# A nanobody at the surface of phosphoglycolate phosphatase

The target was a bacterial phosphoglycolate phosphatase, an enzyme that removes the phosphate from 2-phosphoglycolate. The site spanned several helices, a strand and neighbouring loops, mixing hydrophobic patches with charged side chains. All structures and binding effects described here were computed, and none was measured.

Target sequence: MDIRGVIFDLDGTLLDTLEDLADAANASLAHFGFPGHATNAYRYFVGEGLSILIERILPEKNRSQAEITSCMDIFLQVYGKKWDVKSKPYAGILEMLQQLQDVGLQLGILSNKPHAFTQLCVQRYFPTNTFAFIYGQREGTPKKPDPAGALEIAALMKLQPHEIVYVGDTATDMQTGNKAGMFTLGVLWGFRDRQELEINKANKIISHPSEIFTHVNRNR

Starting nanobody: DVQLVESGGGLVQAGGSLRLSCAASGFTISSYNMYWGRQAPGKGREWVSGIFVRAGIKAYASSVKGRFTISRDNAKNTLYLQMNNLKPEDTALYYCAREEGSIGHWFDYWGQGTQVTVSS

A model of the two together, with the target as the first chain:
């Protein structure tokens, strides 16, 4: 099996965005007089797209579509100004990406984060031309765990799914890569834990970014 | 059909201002996420500023926050970029774009661009 491409999730996989997301979310809750959540609780709210994040953080009695929409608008206003305050790549990520590029792999990003913020984060925190294809959530396209986005990146890479490793930190990522027919690497440094990745059938679970290169290089 | 025509570029001294316009035809700009990108010589494309369909929410690249303001005039179907306190590193070809979201339409549509040159 010859690996020629890698697709990554962004939040909780490449980039530690937890605090900036939590700050914007708590600000939106405060705007409506609702209690906020501890920053670490957001590890379990993020990953399935913005509307689900907002639904999860709202009090159970305040989850009408209108309430979700209104809270989401405030979240986006705050995050639009403060998306880049505390965010940073996880330790070892930049070195790993360089190693993958050095051996000629194509790299892509697929995120349920809104597309504009996905592009902004990548542009801010990673060297130019690190990733050949960068896709966040766009209106009119299905979000993960639907494999459509992963399969489109595969087609753009001119690779078959079995030539691609899918790297992520959540159930949604494992489901996406598995449904796309890609080899799934679940990472433990992100938002979710080993049990979630195992239940969602990660093909391999790793603890350090360097293990991505080790896996890919061994399978060349 | 879909057309984006940028204007308003030019040569300006550092610290100066310019206002770019993007006239859209073939679609309604308020129905799409719209953005400005730029490309400096020898560099990749850079996302600069965007305006979302949802509530007209705006986003800015870190390098332009506080200096650039995106807006749109829905009646004129026109996107704008007000650029203040311009720096030599802002020198680039500026183009507006419509974010594409349909399956099979993974590439954004781009205008031809308007050149901005900032002298020191």
């Amino acid at each position: 099996m010859d690996i020629r491409g890698v697709i990554f999730d962004l939040d909780g996989t490449l980039l530690d965005t937890l605090e900036d997301l939590a700050d914007a979310a708590n600000a939106s809750l405060a705007h409506f007089g609702f209690p906020g959540h501890a920053t670490n609780a957001y590890r379990y709210f993020v990953g399935e797209g913005l509307s689900i994040l907002i639904e999860r953080i709202l009090p159970e009695k305040n989850r009408s579509q209108a309430e979700i929409t209104s809270c989401m608008d405030i979240f986006l206003q705050v995050y639009g100004k403060k998306w880049d305050v505390k965010s940073k790549p996880y330790a070892g990520i930049l070195e790993m990406l360089q190693q993958l590029q050095d051996v000629g792999l194509q790299l892509g990003i697929l995120s349920n984060k809104p597309h504009a913020f996905t592009q902004l984060c990548v542009q801010r925190y990673f060297p130019t031309n690190t990733f050949a294809f960068i896709y966040g959530q766009r209106e009119g396209t299905p979000k993960k765990p639907d494999p459509a986005g992963a399969l489109e990146i595969a087609a753009l890479m001119k690779l078959q799914p079995h030539e691609i490793v899918y790297v992520g930190d959540t159930a949604t990522d494992m489901q996406t890569g598995n449904k796309a027919g890609m080899f799934t690497l679940g990472v433990l440094w992100g938002f979710r834990d080993r049990q979630e990745l195992e239940i969602n059938k990660a093909n391999k679970i790793i603890s350090h970014p360097s293990e991505i290169f080790t896996h890919v290089n061994r399978n060349r | 059909d879909v057309q984006l025509v940028e204007s308003g570029g030019g040569l300006v001294q550092a610290g100066g201002s310019l206002r770019l316009s993007c006239a859209a035809s073939g679609f309604t700009i308020s129905s799409y996420n719209m953005y400005w990108g730029r490309q400096a010589p020898g560099k990749g494309r850079e996302w600069v500023s965007g305006i979302f369909v949802r509530a007209g929410i705006k986003a800015y690249a870190s390098s332009v926050k506080g200096r650039f303001t995106i807006s749109r005039d829905n009646a004129k179907n026109t996107l704008y970029l007000q650029m203040n306190n311009l720096k030599p590193e802002d020198t680039a070809l500026y183009y507006c774009a419509r974010e594409e979201g349909s399956i099979g339409h993974w590439f954004d549509y781009w205008g031809q661009g308007t050149q901005v040159t900032v002298s020191s």

Residues are numbered sequentially along each chain, not by an antibody convention. In the starting model, the binder's second complementarity-determining region (CDR2) and nearby framework lay against the target's helices, while CDR3 reached the region from Y135 to L156 of the target. Each mutant was made from, and compared with, the working design, meaning the best sequence up to that point.

## CDR2 beside the helices

The first swap was A55→Y, at a CDR2 alanine that only grazed the target's D73. The mutant was far inferior by the score and was set aside. It could not be placed on the target with confidence, so the cause was uncertain, although a tyrosine ring may have needed more room than the helix allowed.

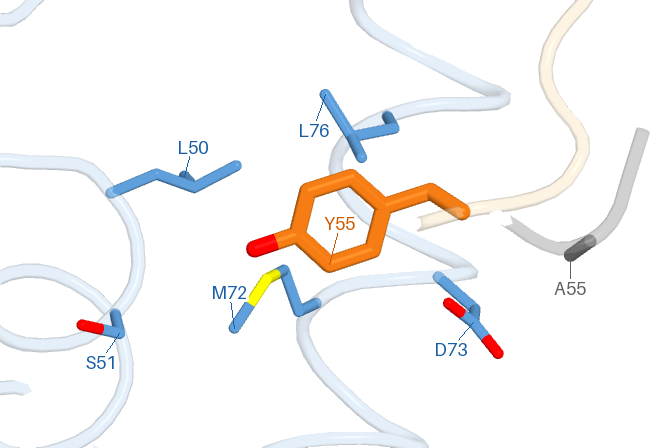
A55→Y laid onto the earlier pose near target residues M72, D73 and L76, with the old side chain gray, the new one orange and the target blue. The close-ups each come from a single predicted structure, whose polar contacts are dashed; the discussion ignores those that don't recur across predictions.

## CDR3 along the target's loop, strand and helix

G101→D changed a glycine whose backbone was hydrogen-bonded to that of the target's T141. The swap was predicted to be neutral and was not kept. The aspartate rested against the target's E139 instead, while the binder's W47 and W106 lost contact with target residues Q119 and R138, respectively. The new packing may have offset these losses.

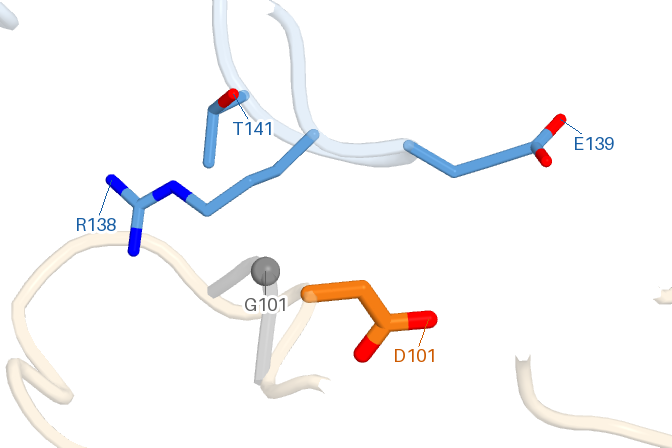
G101→D with target residues R138, E139 and T141.

E99→T/W106→H altered a glutamate that lay against the target's H115 and R138, and a tryptophan that covered its Y135, R138, G149 and E152 and hydrogen-bonded to the last. Predicted binding was much weaker, and no reliable pose emerged. Shrinking both side chains may have left CDR3 with too little support, but their effects could not be separated.

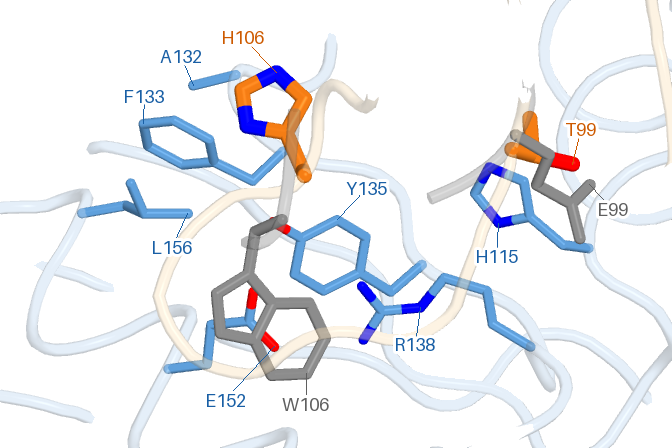
E99→T/W106→H among target residues H115, Y135, R138 and E152.

W106→Y exchanged the same broadly contacting tryptophan on its own. Predicted binding was about the same, and the starting sequence remained the working design. The tyrosine leaned on the target's E152 and L156 without the former hydrogen bond, which suggested that neither that bond nor the indole ring was essential.

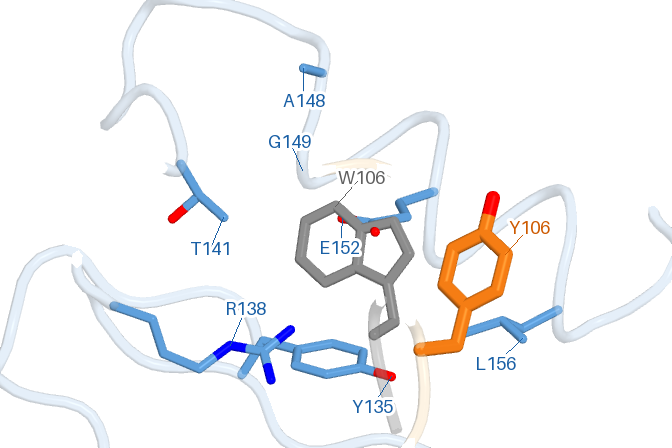
W106→Y with target residues Y135, R138, E152 and L156.

Next door, H105→W enlarged a histidine that brushed the target's R138. This swap was predicted to be deleterious. The new ring reached the target's L156, but R138 lost both its hydrogen bond to the backbone of the binder's E100 and its packing with the binder's W106. The hydrophobic gain seemed to come at the cost of displacing the loop.

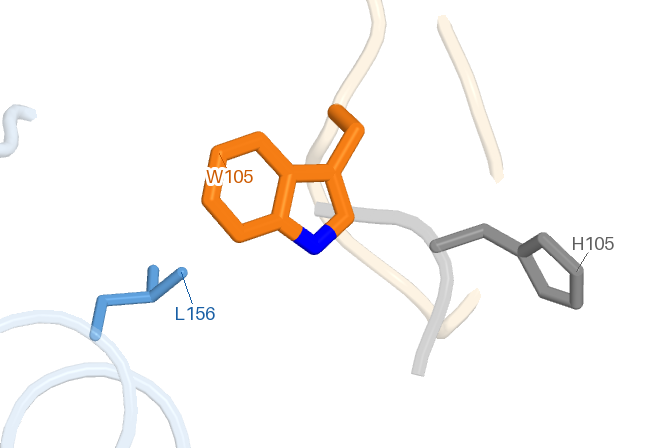
H105→W beside target residue L156, with the old binder laid onto the new pose.

G101→D/S102→G changed neighbours at the target's T141, the glycine bonded to its backbone and the serine in light contact. The mutant was far inferior by the score and had no dependable pose. Since G101→D alone had been neutral, the result pointed to S102→G, by itself or in combination. Moving a glycine one place along may have altered the turn that the loop preferred.

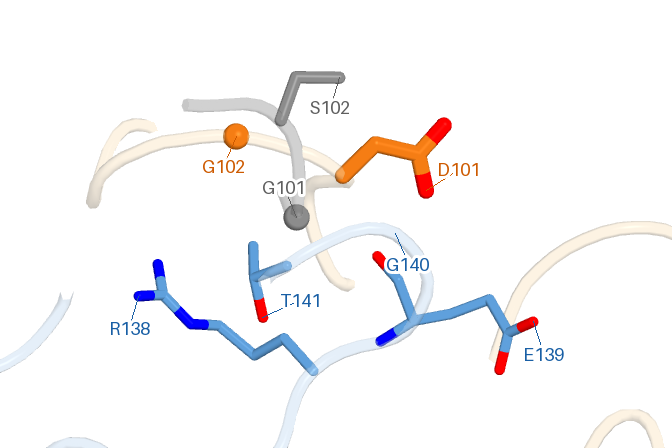
G101→D/S102→G along target residues R138 to T141.

## The helical face and the loops around it

I57→E/E99→N replaced a CDR2 isoleucine that rested on the target's L76 and the CDR3 glutamate beside its H115 and R138. The pair was predicted to be strongly deleterious, and the model gave no trustworthy placement. A carboxylate would be a poor partner for leucine, and asparagine has less reach than glutamate, so either swap could have contributed.

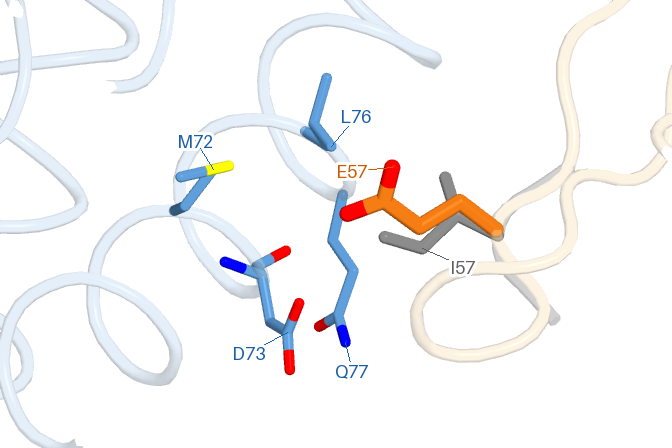
I57→E laid onto the earlier pose near target residues M72, D73, L76 and Q77.

I29→V/F52→L trimmed a CDR1 isoleucine with no lasting target contact and a CDR2 phenylalanine that sat against the target's A116 and F117. Predicted binding was stronger, and this mutant became the working design.

The valine still made no steady contact, and the leucine only skimmed the target's A116. The binder's W47 also lost its hydrogen bond to the target's Q119, and its W106 left the target's R138. These contacts did not explain the gain, and neither swap could be credited alone.

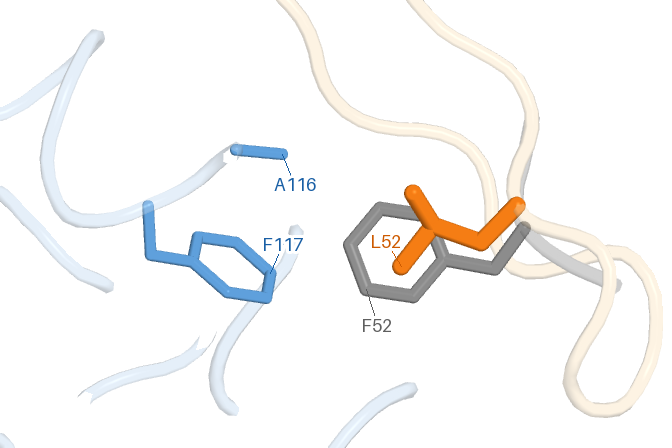
F52→L facing target residues A116 and F117.

## CDR3 around the target's R138 and T141

I103→P replaced an isoleucine that, in the new working design, lay against the target's P142. The mutant was inferior by the score. The proline made only glancing contact with the target's G140 and T141, and the binder's I57 lost its packing on the target's Q77. Reduced hydrophobic contact and a constrained backbone were both plausible causes.

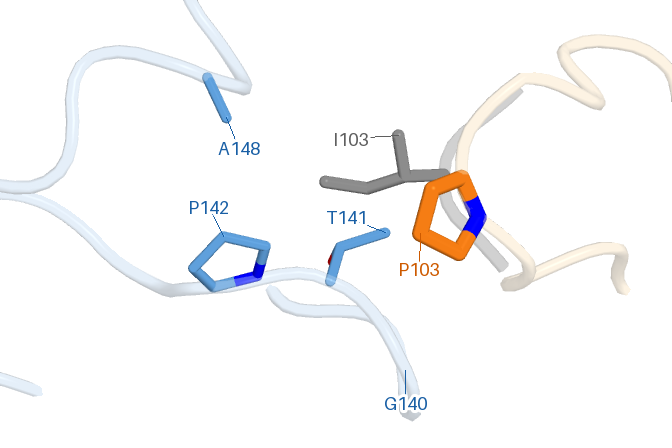
I103→P with target residues G140, T141 and P142.

E100→W changed a glutamate that hydrogen-bonded to the target's R138 through its backbone. Predicted binding weakened. The tryptophan scarcely met R138, and the bond was gone. A side chain can govern a backbone contact by influencing how the loop lies, and the bulky ring may have done so here.

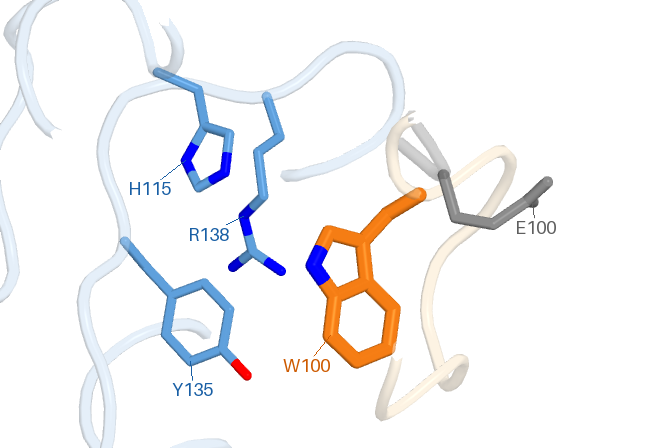
E100→W near target residues H115, Y135 and R138.

E100→R reversed the charge of the same glutamate, again starting from its backbone bond to the target's R138. It too was predicted to be deleterious. The arginine formed a salt bridge with the target's E152 and a hydrogen bond to its T141, and the binder's F107 gained contact with the target's L156. However, the arginine also pressed against the positively charged R138 and lacked the backbone bond. That loss, shared with the tryptophan mutant, probably combined with repulsion to outweigh the additions.

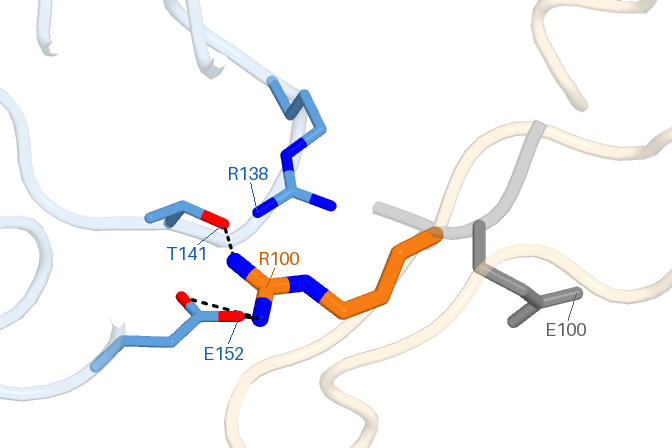
E100→R among target residues R138, T141 and E152.

W106→P removed a tryptophan that now hydrogen-bonded to the target's E152 and lay across E152 and L156. The mutant was superior by the score and was carried forward. The proline kept contact with L156 and made a backbone hydrogen bond to the target's Y135, while the backbone of the binder's G101 gained a further bond to the target's T141. Proline may have held the loop in a shape suited to these bonds, an advantage that the neutral tyrosine would not have offered.

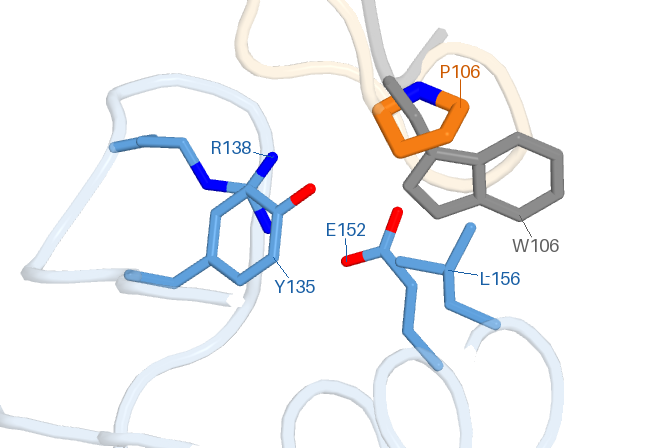
W106→P with target residues Y135, R138, E152 and L156.

G101→W put a large ring on the glycine whose backbone now engaged the target's T141 more fully. Predicted binding was weaker. The tryptophan settled against the target's E139, and the bonds to T141 disappeared. Aspartate had made a similar trade at no evident cost, so the penalty may have reflected greater bulk, or there being more to lose once the binder carried P106.

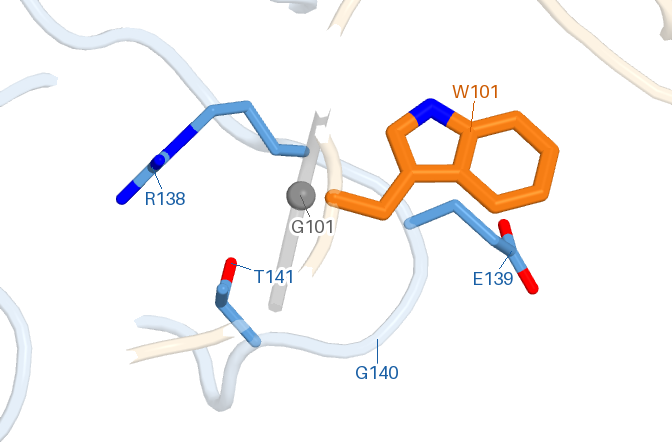
G101→W beside target residues R138 to T141.

E99→D shortened the glutamate resting on the target's H115 by one methylene while preserving its charge. The mutant was far inferior by the score. The aspartate hardly reached the target's H115 and R138, the binder's G101 lost its bonds to the target's T141, and its W47 came away from the target's Q119. Length therefore seemed to matter for seating the loop, consistent with the earlier double mutants carrying threonine or asparagine here.

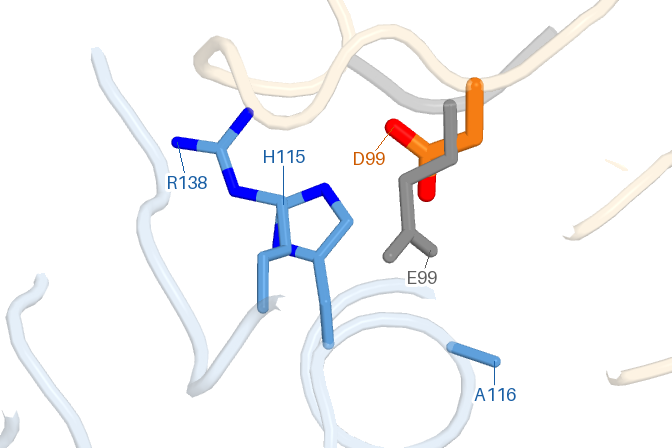
E99→D near target residues H115, A116 and R138.

G101→Y/I103→Q changed both the glycine bonded to the target's T141 and the isoleucine packed against it. Predicted binding was much weaker, leaving the working design unchanged. The tyrosine lay on the target's R138 and E139, the glutamine found no stable partner, and the binder's P106 lost its bond to the target's Y135. CDR3 had apparently shifted, though the share due to each swap was unknown.

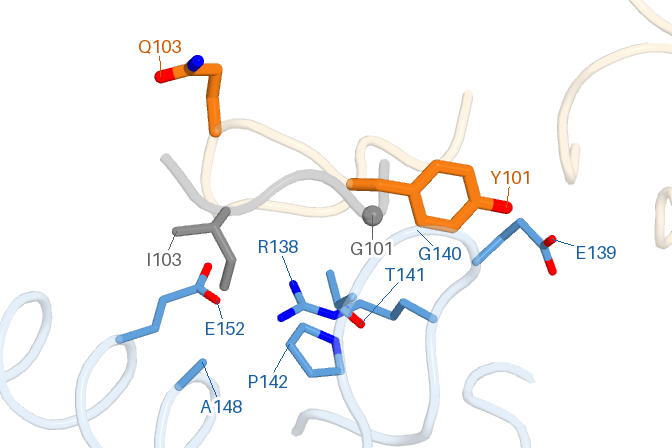
G101→Y/I103→Q with target residues R138, E139, T141 and P142.

## CDR2 and CDR3 at the rim of the site

V53→K replaced a CDR2 valine that had no persistent contact with the target. The swap was predicted to be beneficial and entered the working design. The lysine formed a salt bridge with the target's E139. Its long, flexible side chain presumably reached an acidic partner without disturbing the existing interface.

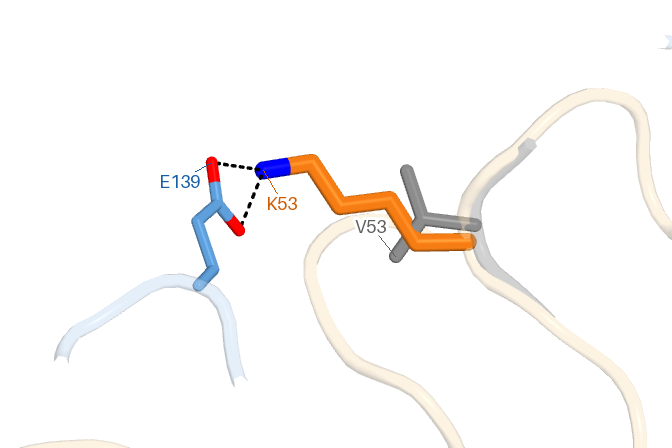
V53→K with target residue E139.

S102→A removed the hydroxyl from a CDR3 serine that lightly touched the target's G140, T141 and E152. The swap was predicted to be neutral and was not retained. The alanine had similarly faint contact with those residues and with the target's E139. The hydroxyl seemed dispensable, which suggested that the earlier glycine at this position had acted through backbone flexibility.

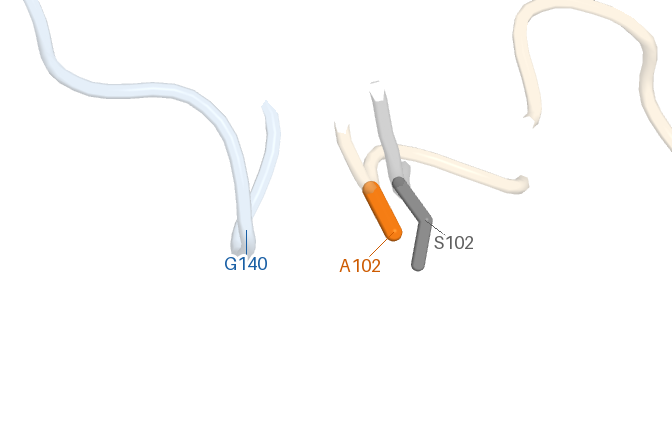
S102→A beside target residue G140.

## The interface as a whole

The best design carried I29→V/F52→L/V53→K/W106→P. It was far superior to the start by the score, and its interface was modelled with confidence.

Final nanobody: DVQLVESGGGLVQAGGSLRLSCAASGFTVSSYNMYWGRQAPGKGREWVSGILKRAGIKAYASSVKGRFTISRDNAKNTLYLQMNNLKPEDTALYYCAREEGSIGHPFDYWGQGTQVTVSS

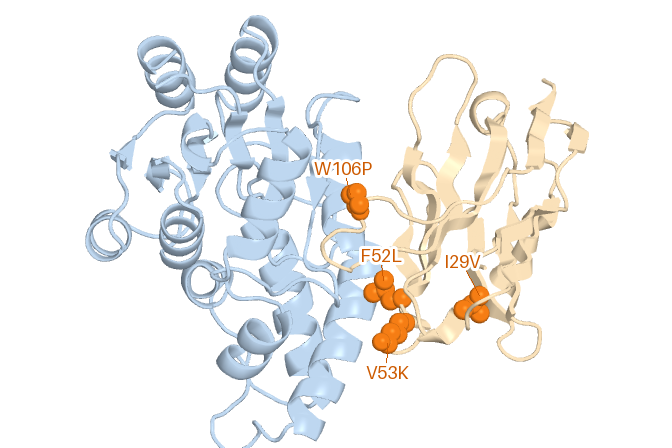
The final complex, with the target pale blue, the binder pale orange and the side chains that differ from the start as orange spheres.

On the helical face, the predictions favored hydrophobic packing bordered by complementary charges. The binder's W47 covered the target's A116, Q119 and L120, while its I57 and A59 met the target's L76 and F117. The binder's R54 and K65 formed salt bridges with the target's D73 and D84. These roles came from the model, since none of these binder positions was varied alone. Elsewhere in the binder, the predictions preferred a small residue at 55, lysine at 53 to reach the target's E139, and V29 with L52 as a pair.

In CDR3, the predictions favored side chains that let the backbone hydrogen-bond to the target's Y135, R138, G140, T141 and E152. That meant the full length of glutamate at 99, glutamate at 100, glycine at 101, serine or alanine at 102, isoleucine at 103 and proline at 106. They argued against shortening residue 99, placing a positive charge at 100 beside the target's R138, putting proline at 103, or adding large aromatic rings at 55, 100, 101 or 105. Along this loop, new side-chain contacts were seldom predicted to repay the loss of backbone hydrogen bonds.